# Editing a nanobody against a MAGE domain-containing protein

The target was a MAGE domain-containing protein from Ditrysia.

Target sequence: MSKRKSNKSIADVDVPDLKEAVIECVRFIVCREGSKIPIKRAEVVKHLETTCSTPSNLVNKVVLEANNTLKRVYGYKLIQIEKKSDPKYIIVLDEDCESLDSSTLDQDQRRLLISALLHIFMSGGPVKEDDMWMFLSEAGVLDENDYAGRKIMTKTFTRQMYLTYTKVGDGDMARTVFDWGQRATEELPKMYLLKKMAEAFEKSPDHWCEQYKAATEETGSNT

Starting nanobody, numbered sequentially: QVQLVESGGGLVQAGGSLRLSCAASGSDLSDLIMGWYRQAPGKQRELVATILLPAFTMYADSVKGRFTISRDNAKNTVYLQMNSLKPEDTAVYYCRHLGLDYPESYDYWGQGTQVTVSS

The predicted pose of the binder on its target:
């Protein structure tokens, strides 16, 4: 008796064992977490192809399984950003886990970032670049002539997705504004910030009515 | 962990002044909110002054115009300048540092320093 040979579809054929690829994907992501720089999907594809010979059509499955391992073992979750032409990933702390001390921000940079995020939040929306510089100078956080600090705001924090720094409007109406980046939204929920402020000032969170509404809407839109 | 070291308390005559200081050490996080609280014998602890980086302040009504909170970011230190002191300001004064982080912040209190205002 001979076996009958038949055409196989990819769905019916042996799926490569992805364990090694998943382990390597997790290692690649975790080793890069300290920089806070988003990881291009293309970098993940190239790395897995080079180290594990993983076909590019399996990378999405590898990344999905890597995210499960990141959650279970490290307390991180993987967030995909810029899905269209240049997909990127960041990792953020899963809400059920304590923070690991792996920040690349020193104390002064963290003060600068939190001051900027707070100013945007309390202003009710994106803040014009010149308004931000004036606020930080008056607050004593960043002097007018500290060009290195301004570069941190416009380059480092935007590259790390803590802030957005975007041009809005056209022609003579165009202006550059700062807003919260996705990493800041994931790492510092507005309701958490508002509740900590309320506790510290012995006020209720709805003392800041507009901010309370915005924070409530952020929580309700979680998908 | 954050360790708070308070100083500047003592005995002073009514109308006099004192300056309290509280330095934090051992923190890897920004100390975004710093404050002073007080507790008189037989009373509940009450907020005296709070400062958020670097200039947003709030004062209890009983101390407005007499007390000034400030901070030195380079030393991670908060100060309370107390002027025109009254006997009713007699209390143990506690420093508080609140670090904002997610999902856990930290909330540290000093051991307290005695302020006594004689009439």
């Amino acid at each position: 008796m001979s076996k009958r040979k038949s055409n196989k579809s990819i769905a019916d054929v042996d799926v490569p064992d992805l364990k090694e690829a998943v382990i390597e994907c997790v290692r690649f992501i975790v080793c890069r977490e300290g920089s806070k720089i988003p990881i291009k999907r293309a970098e993940v594809v190239k790395h897995l192809e080079t180290t594990c010979s993983t076909p590019s059509n399996l990378v999405n499955k590898v990344v999905l399984e890597a995210n499960n391992t990141l959650k279970r073992v490290y307390g991180y979750k993987l967030i995909q950003i810029e899905k269209k032409s240049d997909p990127k990933y960041i990792i953020v702390l899963d809400e059920d886990c304590e923070s690991l001390d792996s920040s690349t921000l020193d104390q002064d940079q963290r003060r600068l970032l939190i001051s900027a995020l707070l100013h945007i939040f309390m202003s009710g929306g994106p803040v014009k670049e010149d308004d931000m510089w004036m606020f930080l100078s008056e607050a004593g956080v960043l002097d007018e002539n500290d060009y290195a600090g301004r570069k941190i705001m416009t380059k480092t924090f935007t590259r790390q997705m803590y802030l957005t720094y975007t041009k809005v409007g056209d022609g003579d109406m165009a202006r550059t504004v700062f807003d919260w980046g996705q990493r800041a939204t994931e790492e510092l929920p507005k309701m958490y910030l508002l509740k900590k402020m309320a506790e510290a000032f012995e006020k209720s969170p709805d003392h800041w009515c507009e901010q309370y509404k915005a924070a409530t809407e952020e929580t309700g839109s979680n998908t | 962990q954050v360790q708070l070291v308070e100083s500047g308390g003592g005995l002073v005559q009514a109308g006099g002044s004192l300056r309290l200081s509280c330095a934090a050490s051992g923190s890897d996080l920004s100390d975004l909110i710093m404050g002073w609280y007080r507790q008189a014998p037989g009373k509940q602890r009450e907020l005296v002054a709070t400062i958020l980086l670097p200039a947003f302040t709030m004062y209890a009504d009983s101390v407005k115009g007499r007390f000034t909170i400030s901070r030195d970011n380079a030393k991670n230190t908060v100060y309370l300048q107390m002027n025109s002191l009254k006997p009713e300001d007699t209390a143990v004064y506690y420093c508080r540092h609140l670090g904002l982080d997610y999902p856990e912040s930290y909330d540290y209190w000093g051991q307290g320093t005695q302020v006594t205002v004689s009439s």

All structures and binding effects here were computed, and none was measured experimentally.

## S30T, L32G, L52K, L100D

Binder Ser30 grazed target Arg111, while the three leucines met target Ile114 (Leu32), Leu118 and Phe201 (Leu52), and Lys196 (Leu100). Predicted affinity was far lower than for the starting design, which remained the reference. No reliable pose emerged, plausibly because so much hydrophobic contact was removed.

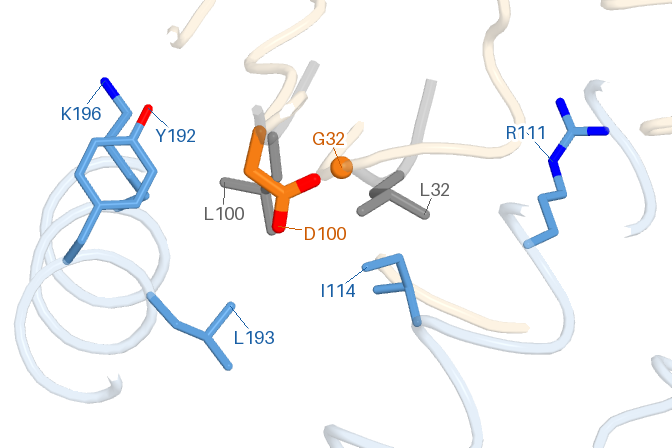
L100D and L32G overlaid on the reference pose near target Ile114 and Lys196, with old side chains gray, new ones orange and target residues blue. Each close-up shows one of several predicted models, with close polar atoms joined by dashes; the discussion ignores those that don't recur across predictions.

## L32R, T50S, F56R, D101S

Binder Leu32 touched target Ile114, Thr50 hydrogen-bonded to target Ala200's backbone, Phe56 lay against target Phe201, and Asp101 formed a salt bridge with target Arg110. This design scored far below the reference and had no dependable pose. Arginines probably suited these nonpolar patches poorly, and serine could not replace the salt bridge.

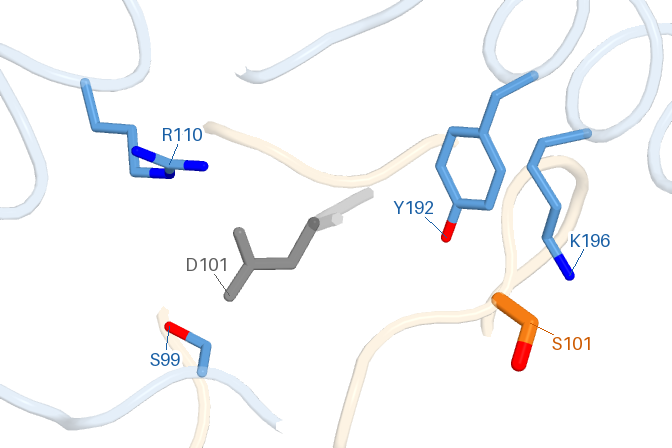
D101S overlaid on the reference pose near target Arg110 and Tyr192.

## T50F, R96L, L98R, P103G

Binder Thr50, Arg96, Leu98 and Pro103 contacted target Ala200, Glu199, Lys196 and Leu93, respectively. Predicted affinity decreased sharply, and the placement became uncertain. Losing the Arg96 salt bridge while putting arginine beside a lysine may have hurt.

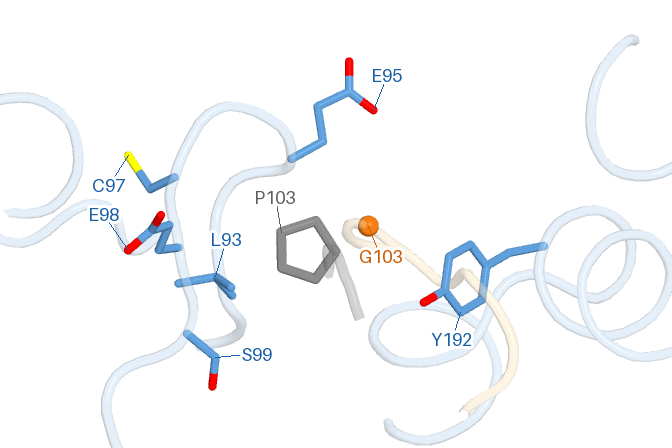
P103G overlaid on the reference pose near target Leu93 and Cys97.

## I33V, Y102D

Binder Ile33 rested on target Ala200 and Phe201, and binder Tyr102 on target Glu187, Pro189 and Tyr192. The pair was predicted to bind more weakly. Val33 reached only Ala200, and Asp102 made no lasting contact, perhaps repelled by Glu187.

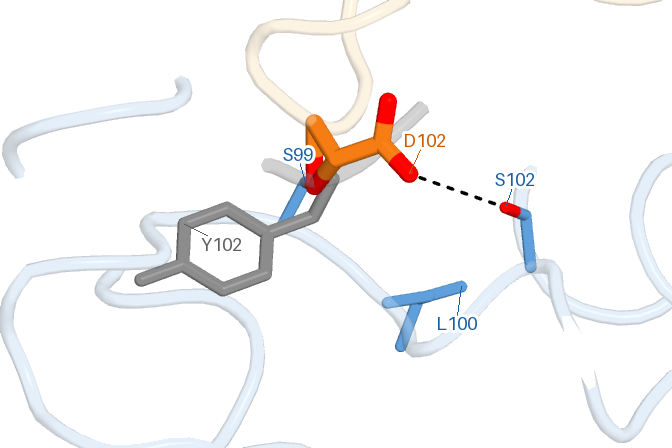
Y102D near target Ser99 and Leu100, with the old binder overlaid on the new pose.

## I33L, R96Y, P103M, D107L

Binder Ile33 touched target Ala200 and Phe201, and Pro103 touched target Leu93. Binder Arg96 and Asp107 both sat near target Glu199. The design came out far behind in the prediction, without a trustworthy pose. Removing Asp107's like charge evidently did not offset the other changes, including another loss of the Arg96 bridge.

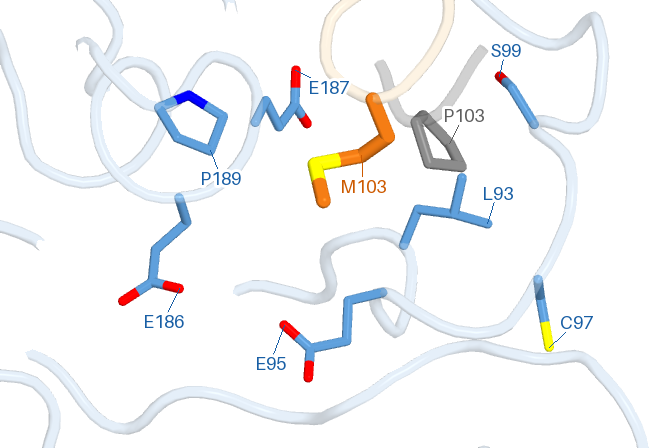
P103M overlaid on the reference pose near target Leu93 and Glu187.

## T50N, P103S

Binder Thr50 contacted target Ala200 and Phe201, while binder Pro103 leaned on target Leu93. Predicted affinity was much lower. With no convincing pose, the contacts could not show which edit was responsible.

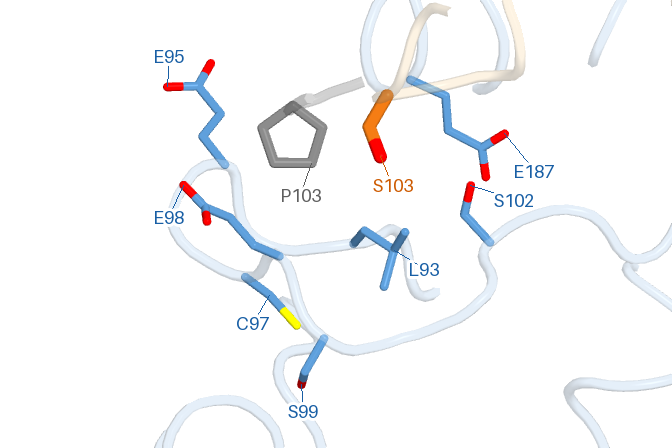
P103S near target Leu93, Cys97 and Glu187.

## D28I, Y102F

Binder Asp28 had no stable partner, and Tyr102 lay against target Glu187, Pro189 and Tyr192. Predicted affinity was essentially unchanged, so the reference stayed. Ile28 brushed target Gln107, and Phe102 kept the tyrosine's partners, suggesting that the hydroxyl was dispensable.

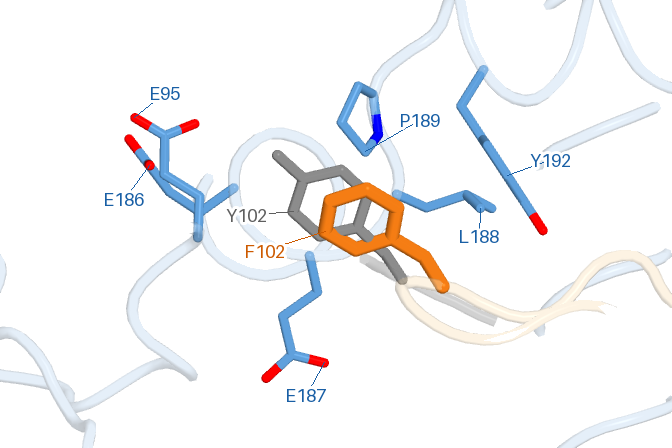
Y102F near target Glu187, Pro189 and Tyr192.

## L29F, L52I, P54L, L100R

Binder Leu29 grazed target Gln107, Leu52 met target Leu118 and Phe201, and Pro54 and Leu100 touched target Ala139 and Lys196, respectively. This combination was predicted to bind far more weakly. No pose was reliable, though repulsion between Arg100 and Lys196 was one possible cause.

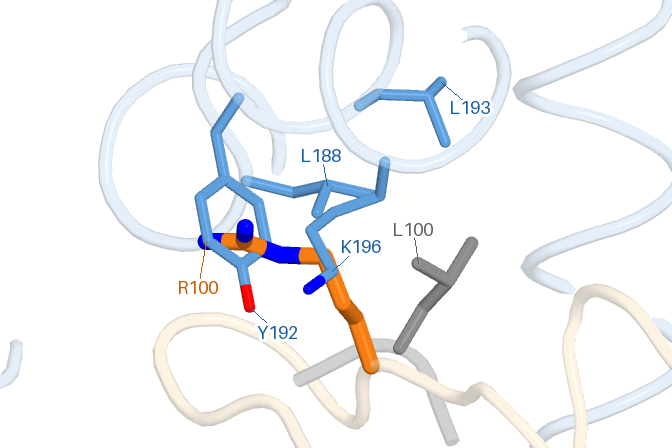
L100R overlaid on the reference pose near target Leu193 and Lys196.

## T50I, L52E, S105R

Binder Thr50 and Leu52 both touched target Phe201, and binder Ser105 hydrogen-bonded to target Tyr192. The design scored well below the reference, with its placement unresolved. Burying glutamate in a hydrophobic patch was probably costly.

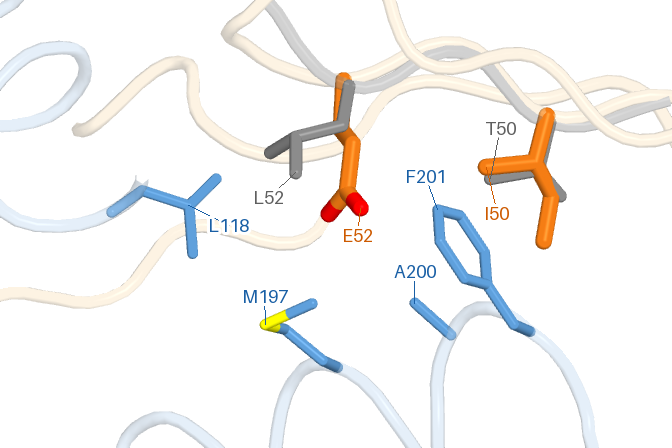
L52E and T50I overlaid on the reference pose near target Leu118 and Phe201.

## T50A, P54K, F56S, Y102A

Binder Thr50 and Phe56 shared target Phe201, Pro54 touched target Ala139, and Tyr102 covered target Glu187, Pro189 and Tyr192. The prediction came out about level, and the edits were not kept.

Ala50 still touched Phe201, Lys54 grazed target Glu138, and Ser56 lost contact. Ala102's backbone hydrogen-bonded to target Arg110, and binder Leu53 gained target Leu118. These gains may have balanced the losses.

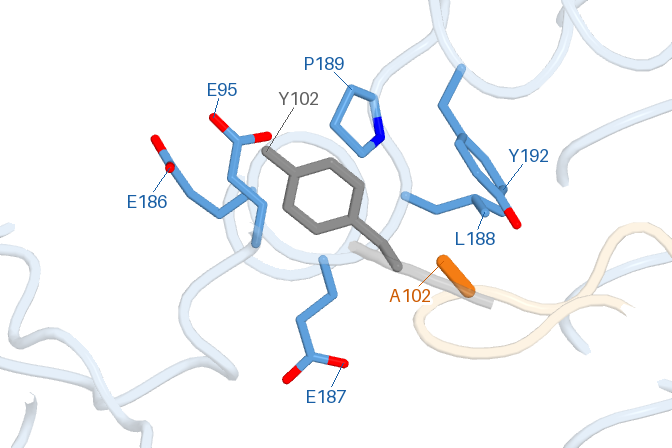
Y102A near target Glu187, Pro189 and Tyr192.

## D31I, A55R, M58D, P103R

Binder Asp31 brushed target Arg111, Ala55 had no steady partner, Met58 touched target Phe201 and Lys203, and Pro103 met target Leu93. Predicted affinity increased, making this the new reference.

Arg55 formed a salt bridge with target Glu138, and Asp58 formed one with Lys203. Arg103 kept Leu93 and hydrogen-bonded to the backbone of target Cys97 and Glu187, while Ile31 made no lasting contact. Complementary charges probably helped, although no edit was tested alone.

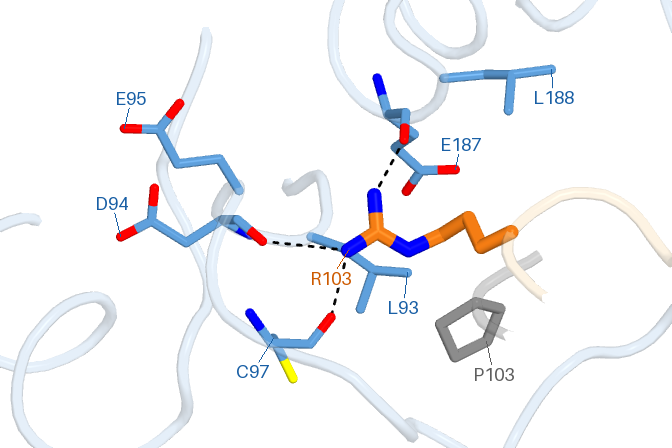
P103R near target Leu93, Cys97 and Glu187, with the old binder overlaid on the new pose.

## P54L, F56M, Y102W

Binder Pro54 now touched target Phe135, Glu138 and Ala139, and Phe56 touched target Phe201. Binder Tyr102 sat among target Leu113, Leu117, Tyr162, Glu187 and Leu188. This design came out ahead in the prediction and became the reference.

Leu54 kept proline's partners, and Met56 met target Met122. Trp102 gave up a hydrogen bond to Glu187 but added target Ile114, so fuller hydrophobic packing may explain the gain.

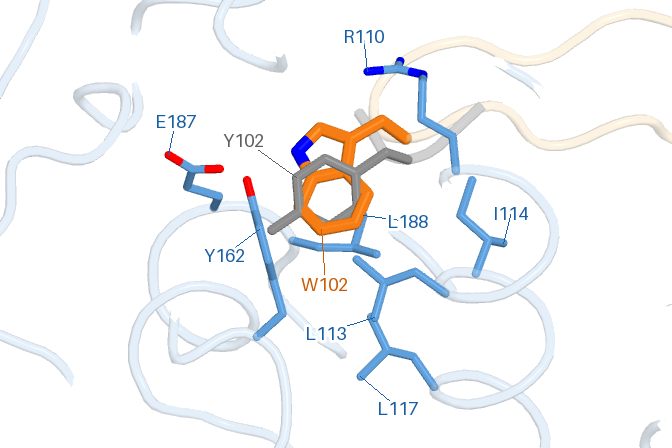
Y102W among target Leu113, Ile114, Leu117 and Tyr162.

## S30G, L100I, D101T

Binder Ser30, Leu100 and Asp101 contacted target Arg111, Leu118 and Arg110, respectively. Predicted affinity was lower, and the reference stood. Gly30 only grazed Arg111, and Ile100 moved to target Ile114 and Leu193. Thr101 could not form the Arg110 salt bridge, a likely contributor.

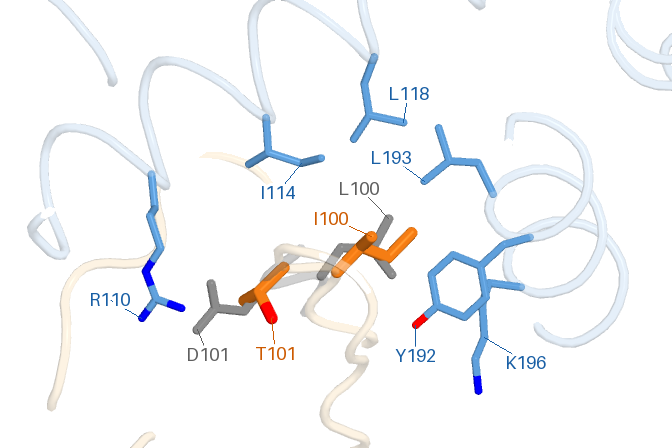
L100I and D101T near target Arg110, Ile114 and Leu193.

## D28I, L98F

Binder Asp28 hydrogen-bonded to target Gln107 and Arg111, and binder Leu98 lay against target Met197 and Ala200. The design was predicted to bind more tightly, and both edits were kept.

The pose shifted, leaving Ile28 without a steady partner and Phe98 against target Glu199 and Ala200. Binder Leu32 gained target Leu118. D28I had appeared in an earlier neutral design, which hinted at Phe98 as the cause, though the background differed.

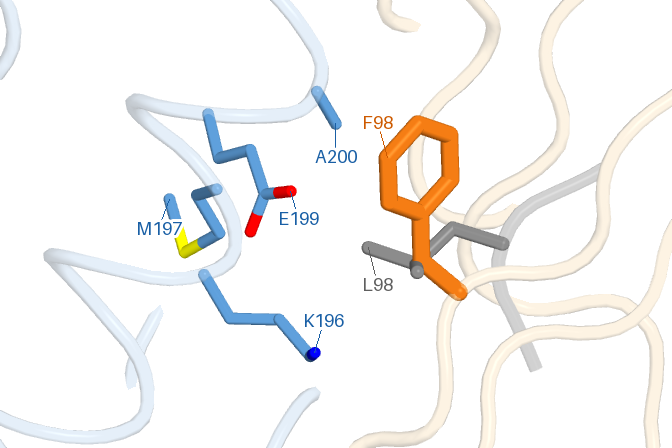
L98F near target Met197, Glu199 and Ala200.

## What the predictions favored

The best design carried D28I, D31I, P54L, A55R, F56M, M58D, L98F, Y102W and P103R. Its predicted affinity was far higher than the start's, with a confidently modelled interface.

Final sequence: QVQLVESGGGLVQAGGSLRLSCAASGSILSILIMGWYRQAPGKQRELVATILLLRMTDYADSVKGRFTISRDNAKNTVYLQMNSLKPEDTAVYYCRHFGLDWRESYDYWGQGTQVTVSS

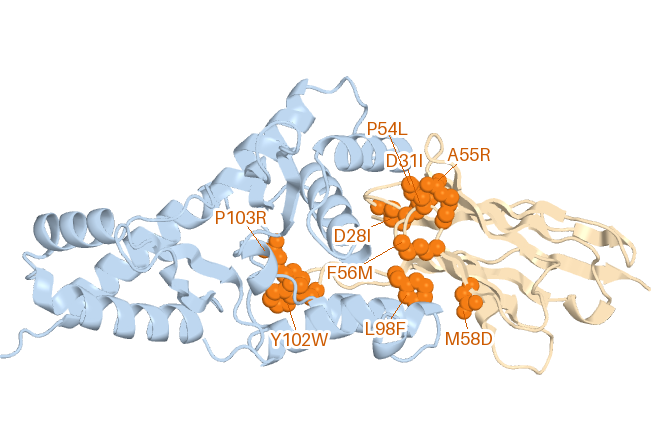
The final complex, with the target pale blue, the binder pale orange and changed side chains as orange spheres.

The predictions favored hydrophobic side chains at binder positions 32, 33, 52 to 54, 98 and 100, covering target Ile114, Leu118, Met122, Phe135, Met197, Ala200 and Phe201. Binder position 50 accepted threonine or alanine, and the best designs had tryptophan at 102.

Around that core, they favored matched charges: binder Arg55, Asp58, Arg96 and Asp101 opposite target Glu138, Lys203, Glu199 and Arg110, respectively. Binder Arg103 lay against target Leu93.

They disfavored charges at binder positions 32, 52, 98 and 100, aspartate at 102, and removal of the Arg96 or Asp101 salt bridges. Because edits always came in groups, each of these preferences remained an inference.